# Side chains at a minibinder–dioxygenase interface

The target, a Spirochaetia dioxygenase or one domain of it: MILVEGLHHISLGSSDLKRSVEFYTEVLDFELLEESDNHALVRLDPIAIRFNLIPDFKSSIENPGEFSLSFILDVDDFTEAIQELEQRDIKIIKGPLLIEGGESLLVSDPDGHLLELFYRE

The starting minibinder, 69 residues long: GKVIIAVPFKGYYYYIKVKKGAPYEEILKKYEKMAYQLKKYSDLTPEEVEEVKELLEEKAKEYLKERGQ

This is the structural model for those sequences.
């Protein structure tokens, strides 16, 4: 048996590290931990995301069932949260939809990574 | 509390959420907002959007009828 202690980070490609950092820190309130010429590390406990610079990168994953990240929203009103995303020109792909346990909105980060924003009361 | 009025359509659940006992005008506002979101943020064709809207309207009418009893 090999015991793991926890999730260290998730690696995602980025074609523009500053753009990725701006999205995650300013829209999703992640904390910037590291930033260099070839990577950036952002965190929202307990999850950390490492963006690796890959010139011309664009995610080819279009089905969230293949891969996506789901974040639980800490908001008072889901409708107002959606309106704020619209005001910030965040790409909303689909929703809101009713799913097991709550309400779901599928969005895209600047490189096309699929993110679910999950709301429950 | 709140009440969810929902319909299944092609693998997803489309819905409106209203306060329990909400007046008819509040239900209409939620329906109009849902219609806007369907047109803008779905993979549905215009014909499918209308189908979902009709299904949801029927479900909302059922809710109002049951509540009136």
């Amino acid at each position: 048996m090999i015991l793991v202690e926890g999730l260290h980070h998730i690696s995602l490609g980025s074609s523009d590290l500053k753009r990725s950092v701006e999205f995650y820190t300013e829209v999703l309130d992640f904390e910037l931990l590291e930033e260099s010429d070839n990577h950036a590390l952002v965190r929202l406990d307990p999850i950390a995301i490492r963006f690796n610079l890959i010139p011309d990168f664009k995610s080819s994953i279009e089905n969230p069932g293949e891969f996506s990240l789901s974040f639980i929203l800490d908001v008072d009103d889901f409708t107002e949260a959606i309106q704020e995303l619209e005001q910030r020109d965040i790409k909303i792909i689909k929703g809101p939809l009713l799913i097991e346990g709550g309400e779901s909105l599928l969005v895209s980060d600047p490189d096309g990574h699929l993110l679910e924003l999950f709301y429950r009361e | 509390g709140k009440v969810i009025i929902a319909v299944p359509f092609k693998g997803y659940y489309y819905y409106i959420k209203v306060k329990k006992g909400a007046p008819y005008e509040e239900i209409l506002k939620k329906y109009e907002k849902m219609a806007y979101q369907l047109k803008k943020y779905s993979d549905l064709t215009p014909e499918e959007v209308e189908e979902v809207k009709e299904l949801l309207e029927e479900k909302a009418k059922e809710y109002l009828k049951e509540r009136g009893q």

The binder's second strand pairs with the target strand carrying L97 and L98, while its first helix and a loop face target T79, E86 and I92 through P96. Target K94, E103 and E121 offer charged partners around this largely nonpolar patch.

All structures here are computed, and all binding effects are predicted from them rather than measured. Each trial alters the reference, the best design so far, which is initially the starting sequence.

## The pairing strand and its charged edge

Does Y12Q+Y14W+Y15R improve predicted binding, or is it a liability? It's a severe liability. In the reference, these strand tyrosines all rest against target L97. Binder Y12 also hydrogen-bonds to target K94, while Y15 covers target P96 and L98 and hydrogen-bonds to E103. The variant cannot be placed reliably on the target. Lost aromatic packing is a plausible cause, but no single change can be blamed.

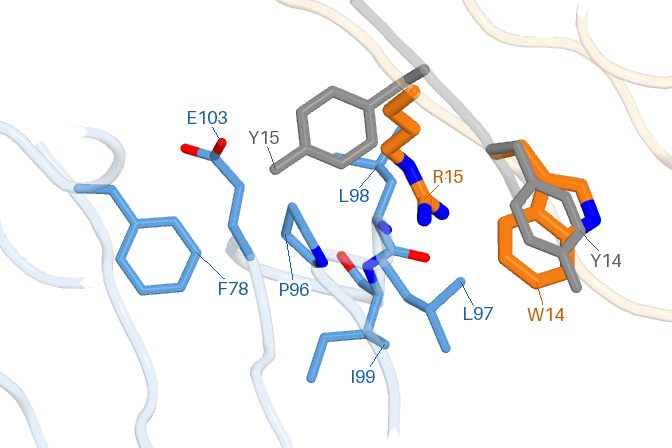
Y15R and Y14W are laid onto the reference pose near target P96, L97, L98 and E103, with old side chains gray, new ones orange and target residues blue. In every panel, a dashed line is a polar contact in that particular model; the discussion ignores those that don't recur across predictions.

Is predicted binding preserved in the K17R variant? No, it's reduced. Binder K17, on the pairing strand, forms salt bridges with target E103 and E121. Arginine keeps the positive charge in a broader, flatter group, which may suit this spot less well. The variant's pose is uncertain, so contacts cannot confirm that.

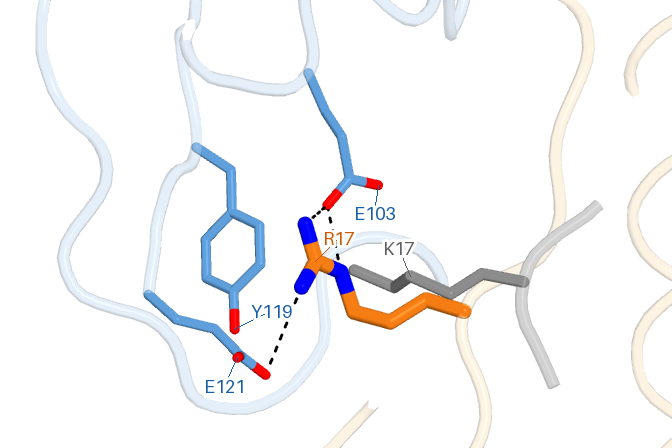
K17R is shown with target E103, Y119 and E121.

Evaluate Y13L+K17R+Q37R: better binder, worse binder, or equivalent? A far worse binder, by prediction. Binder Y13 meets target L98 through packing and a backbone hydrogen bond, and Q37, in the first helix, lies against target P96. No dependable pose emerges for the variant. The drop exceeds that of K17R alone, suggesting an added cost from one or both of the other changes.

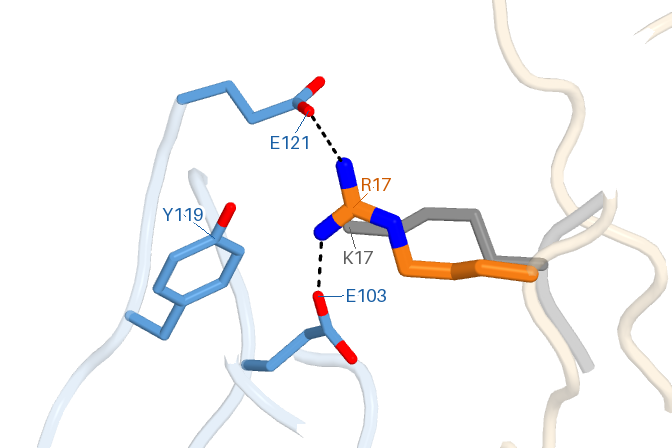
The K17R change of this variant appears beside target E103, Y119 and E121.

## The first helix and its neighbors

I need a binder at least as good as the reference. Does Q37W clear that bar? Yes, it is predicted to surpass it by far, and it becomes the reference. Where glutamine lies only against target P96, tryptophan also reaches T79 and I82 on the target helix and hydrogen-bonds to E86. Binder M34 gains contact with target P96 too. The large indole ring probably fills nonpolar space while offering its NH to the carboxylate.

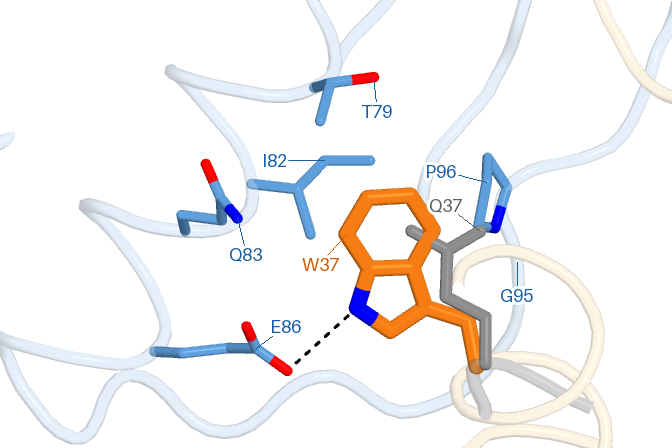
Q37W is shown among target T79, I82, E86 and P96.

Plainly, does Y13F+K17R+W37Y help or harm? It harms predicted binding. Binder F13 retains the contacts with target L98, and R17 bridges to target E103 and E121. Binder Y37 keeps target I82 and P96 but gives up T79 and E86, which binder K33 and Y36 respectively pick up, while M34 loses its packing against target P96. These exchanges do not clearly explain the decline, though K17R is a suspect because it is unfavorable alone.

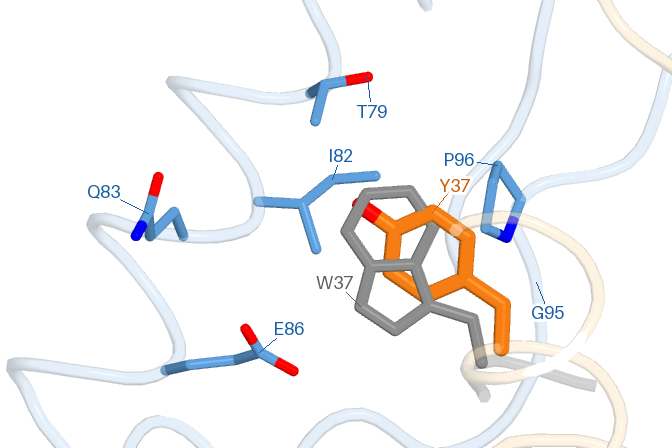
W37Y is shown with target T79, I82, E86 and P96.

Does Y15M+W37Y+Y41W improve binding, or is it a liability? It's a major predicted liability, with no trustworthy pose. In the reference, loop residue Y41 nestles against target E86, I92 and K94, hydrogen-bonding to E86 and, through its backbone, to G95. Tryptophan there is bulkier and lacks the hydroxyl. Methionine removes the ring at binder position 15, and tyrosine shrinks the one at 37. Their separate effects are unresolved.

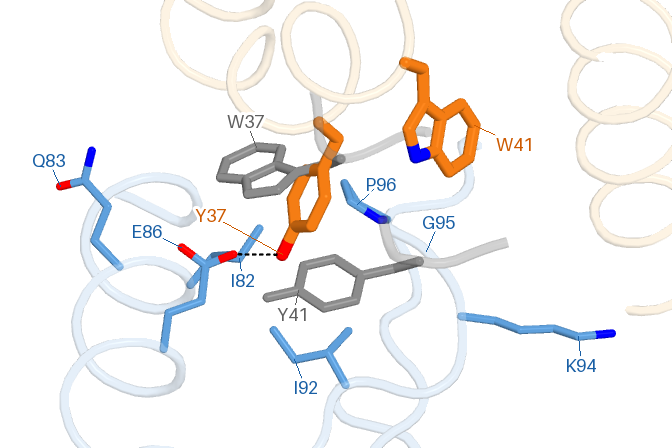
W37Y and Y41W appear near target I82, E86, I92, K94 and P96.

Is binding preserved in the K17Y+K33N+Y41Q variant? No, it is predicted to fall sharply. Binder K33 only grazes target Q83 in the reference, so it has little contact to lose. The likelier costs are removing the charge facing target E103 and E121 and the ring beside target I92, but the modelled placement is too doubtful to tell.

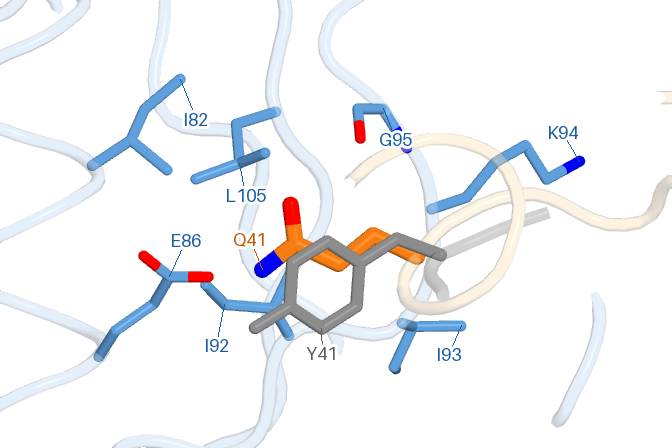
Y41Q is laid onto the reference pose near target E86, I92, K94 and G95.

## The second helix

Evaluate A60I: better binder, worse binder, or equivalent? About equivalent in predicted binding. Neither alanine nor the larger isoleucine keeps any lasting contact with the target from this position in the binder's second helix, which probably explains the indifference. The reference retains A60.

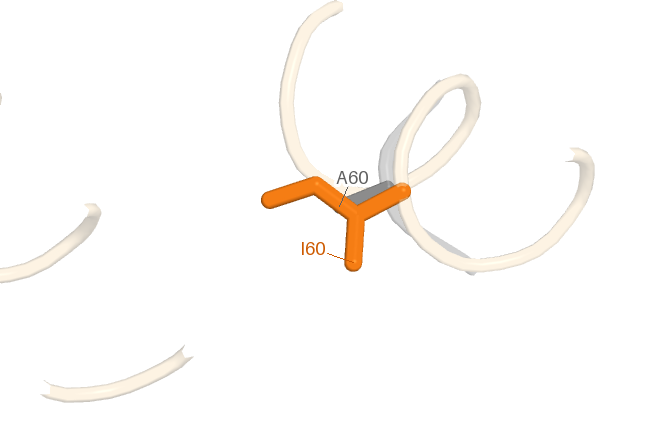
A60I is shown with no target residue close enough to draw.

## The loop and the backbone pairing

Does Y41G clear the bar of binding at least as well as the reference? No, it is predicted to fall far short. Glycine merely brushes target I92 and I93, and the tyrosine's packing and hydrogen bonds disappear. Binder Y12 also trades its hydrogen bond to target K94 for packing. Even the backbone bond to target G95 goes, suggesting that the ring helps hold the loop in position.

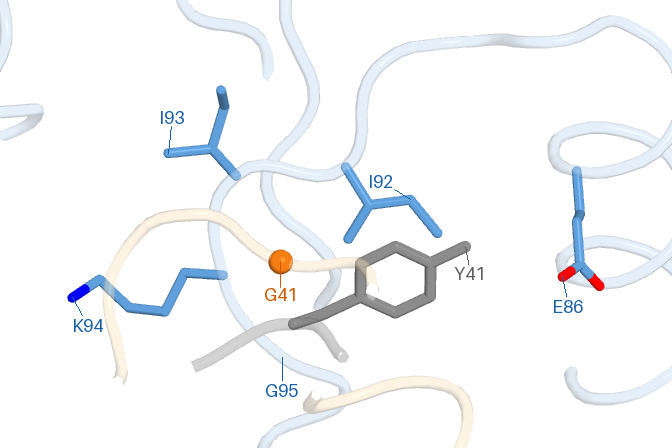
Y41G is shown with target E86, I92, I93, K94 and G95.

Does Y13F help or harm predicted binding? Neither, really, and the reference keeps Y13. Phenylalanine preserves the packing and backbone hydrogen bond with target L98. The hydroxyl appears dispensable here, as expected when strand pairing runs through main-chain atoms.

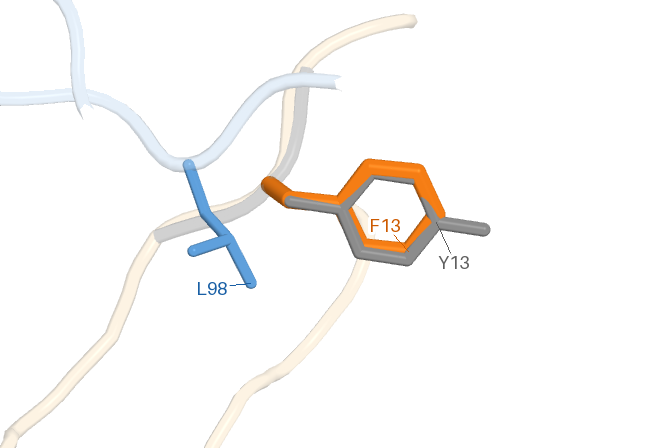
Y13F is shown beside target L98.

Is Y13E+Y41F+D43N an improvement or a liability? A serious liability, according to the prediction. Glutamate puts a charge beside nonpolar target L98, phenylalanine lacks the hydroxyl that can bond to target E86, and asparagine neutralizes the binder loop's salt-bridge partner for target K94. Any of these could matter, and the variant has no reliable pose to inspect.

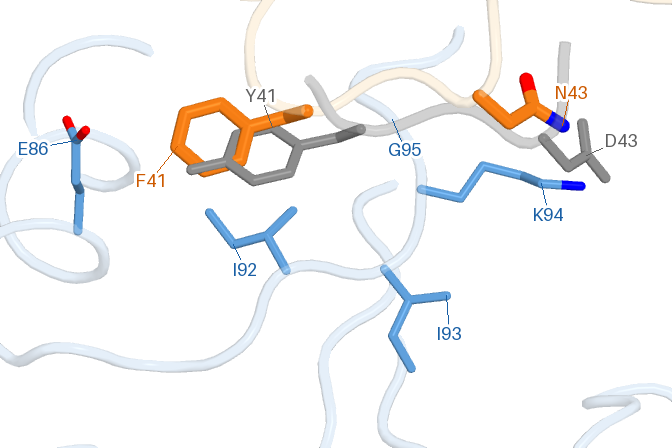
Y41F and D43N appear with target E86, I92, K94 and G95.

## Around target K94, P96 and T79

Is predicted binding preserved in the Y12E+K33L+W37Y variant? Preserved and improved, so all three changes enter the reference. Binder E12 replaces a hydrogen bond to target K94 with a salt bridge and still touches L97. Binder L33 settles against target T79. Binder Y37 holds target I82 and P96 while Y36 takes over at target E86, although M34 largely loses target P96. Charge pairing and nonpolar packing may both contribute, but this trial does not separate them.

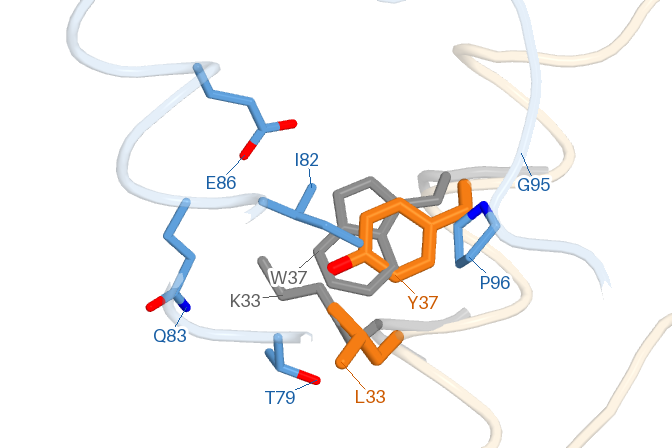
W37Y and K33L are shown with target T79, I82, E86 and P96.

Evaluate Y15I+M34I+Y41S: better, worse, or equivalent? Much worse in predicted binding, with no credible pose. Binder M34 only skims target P96, whereas Y15 spans target P96 to L98 and E103, and Y41 sits against target E86, I92 and K94. Isoleucine and serine probably cannot replace those broad rings, a reading consistent with Y41G.

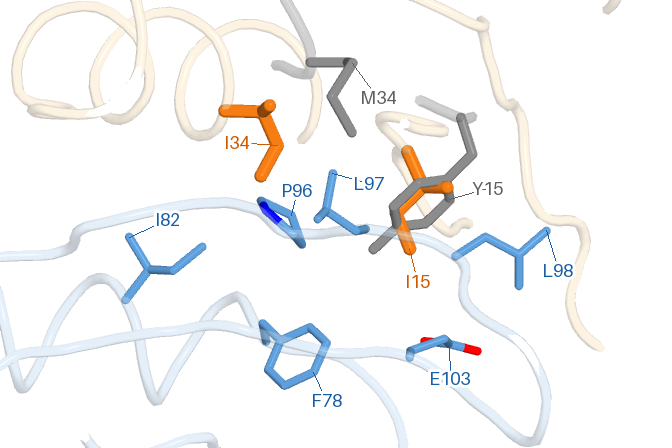
Y15I and M34I appear near target P96, L97, L98 and E103.

I need to match the reference at least. Does E12W+K17N+M34I manage it? No, its predicted binding falls far below. Binder W12 lies against target K94 and L97 without a salt bridge. Binder N17 makes just a hydrogen bond to target E103, where lysine bridges to E103 and E121, and I34 has no persistent target contact. Losing charge pairs at both ends of the strand is the likely cost.

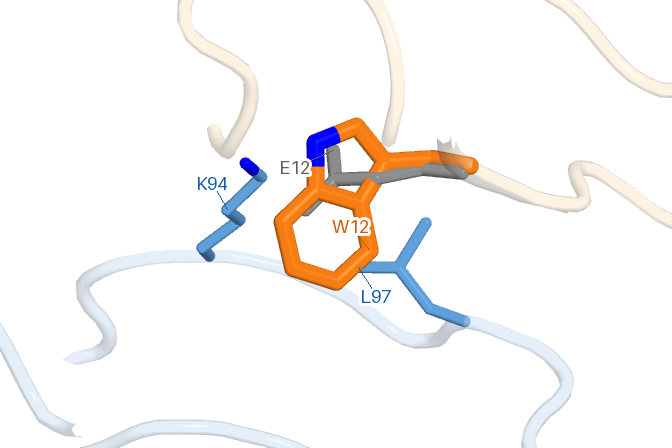
E12W is shown with target K94 and L97.

Plainly, does E12V help or harm? It harms predicted binding. Valine still touches target L97 but cannot pair with K94. Because this change comes alone, it supports the inference that the negative charge at binder position 12 adds something beyond packing.

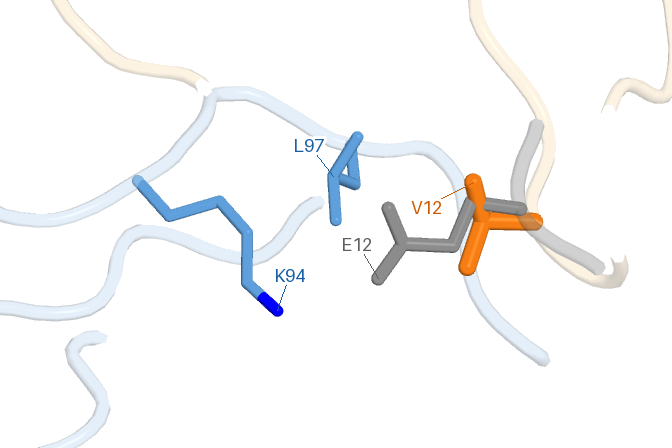
E12V is shown beside target K94 and L97.

Does K17I+K30L+D43S improve predicted binding, or is it a liability? It's a heavy liability, and the bound arrangement becomes uncertain. Binder K30, in the first helix, hardly reaches target T79. The other changes seem more consequential: isoleucine cannot complement target E103 and E121, and serine cannot form the salt bridge to target K94.

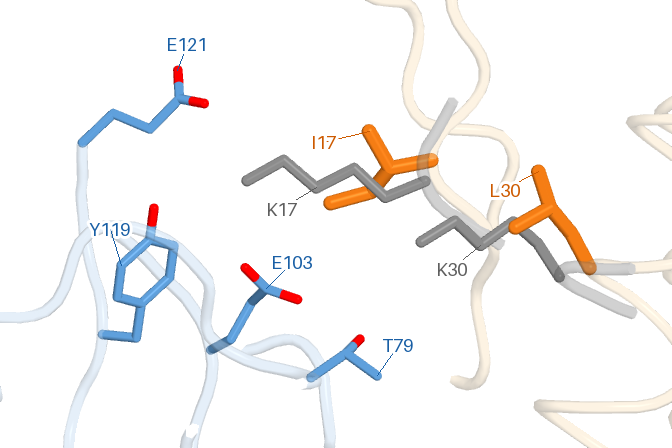
K17I and K30L appear with target T79, E103, Y119 and E121.

## The whole interface

The best design overall differs from the start by Y12E+K33L+Q37Y. It is predicted to bind far better, and its interface is modelled with confidence.

Its sequence: GKVIIAVPFKGEYYYIKVKKGAPYEEILKKYELMAYYLKKYSDLTPEEVEEVKELLEEKAKEYLKERGQ

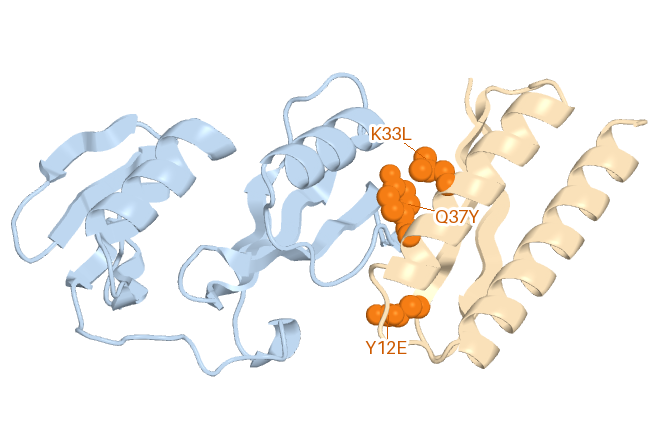
The final complex shows the target in pale blue, the binder in pale orange, and side chains that differ from the start as orange spheres.

The predictions favor an aromatic binder strand at positions 13 to 15 along target P96 to L98, with either tyrosine or phenylalanine at 13. They favor complementary charges around it: binder E12 and D43 toward target K94, and binder K17 toward target E103 and E121. The case for binder Y14, Y15 and D43 rests on contacts and combined changes only.

On the binder's first helix, they favor a ring at 37 against target I82 and P96, either tryptophan or tyrosine in the company of binder L33 and E12. In the loop, they favor Y41, which combines packing with hydrogen bonding. The changes to avoid are stripping that ring, removing the flanking charges, and assuming that arginine can stand in for binder K17.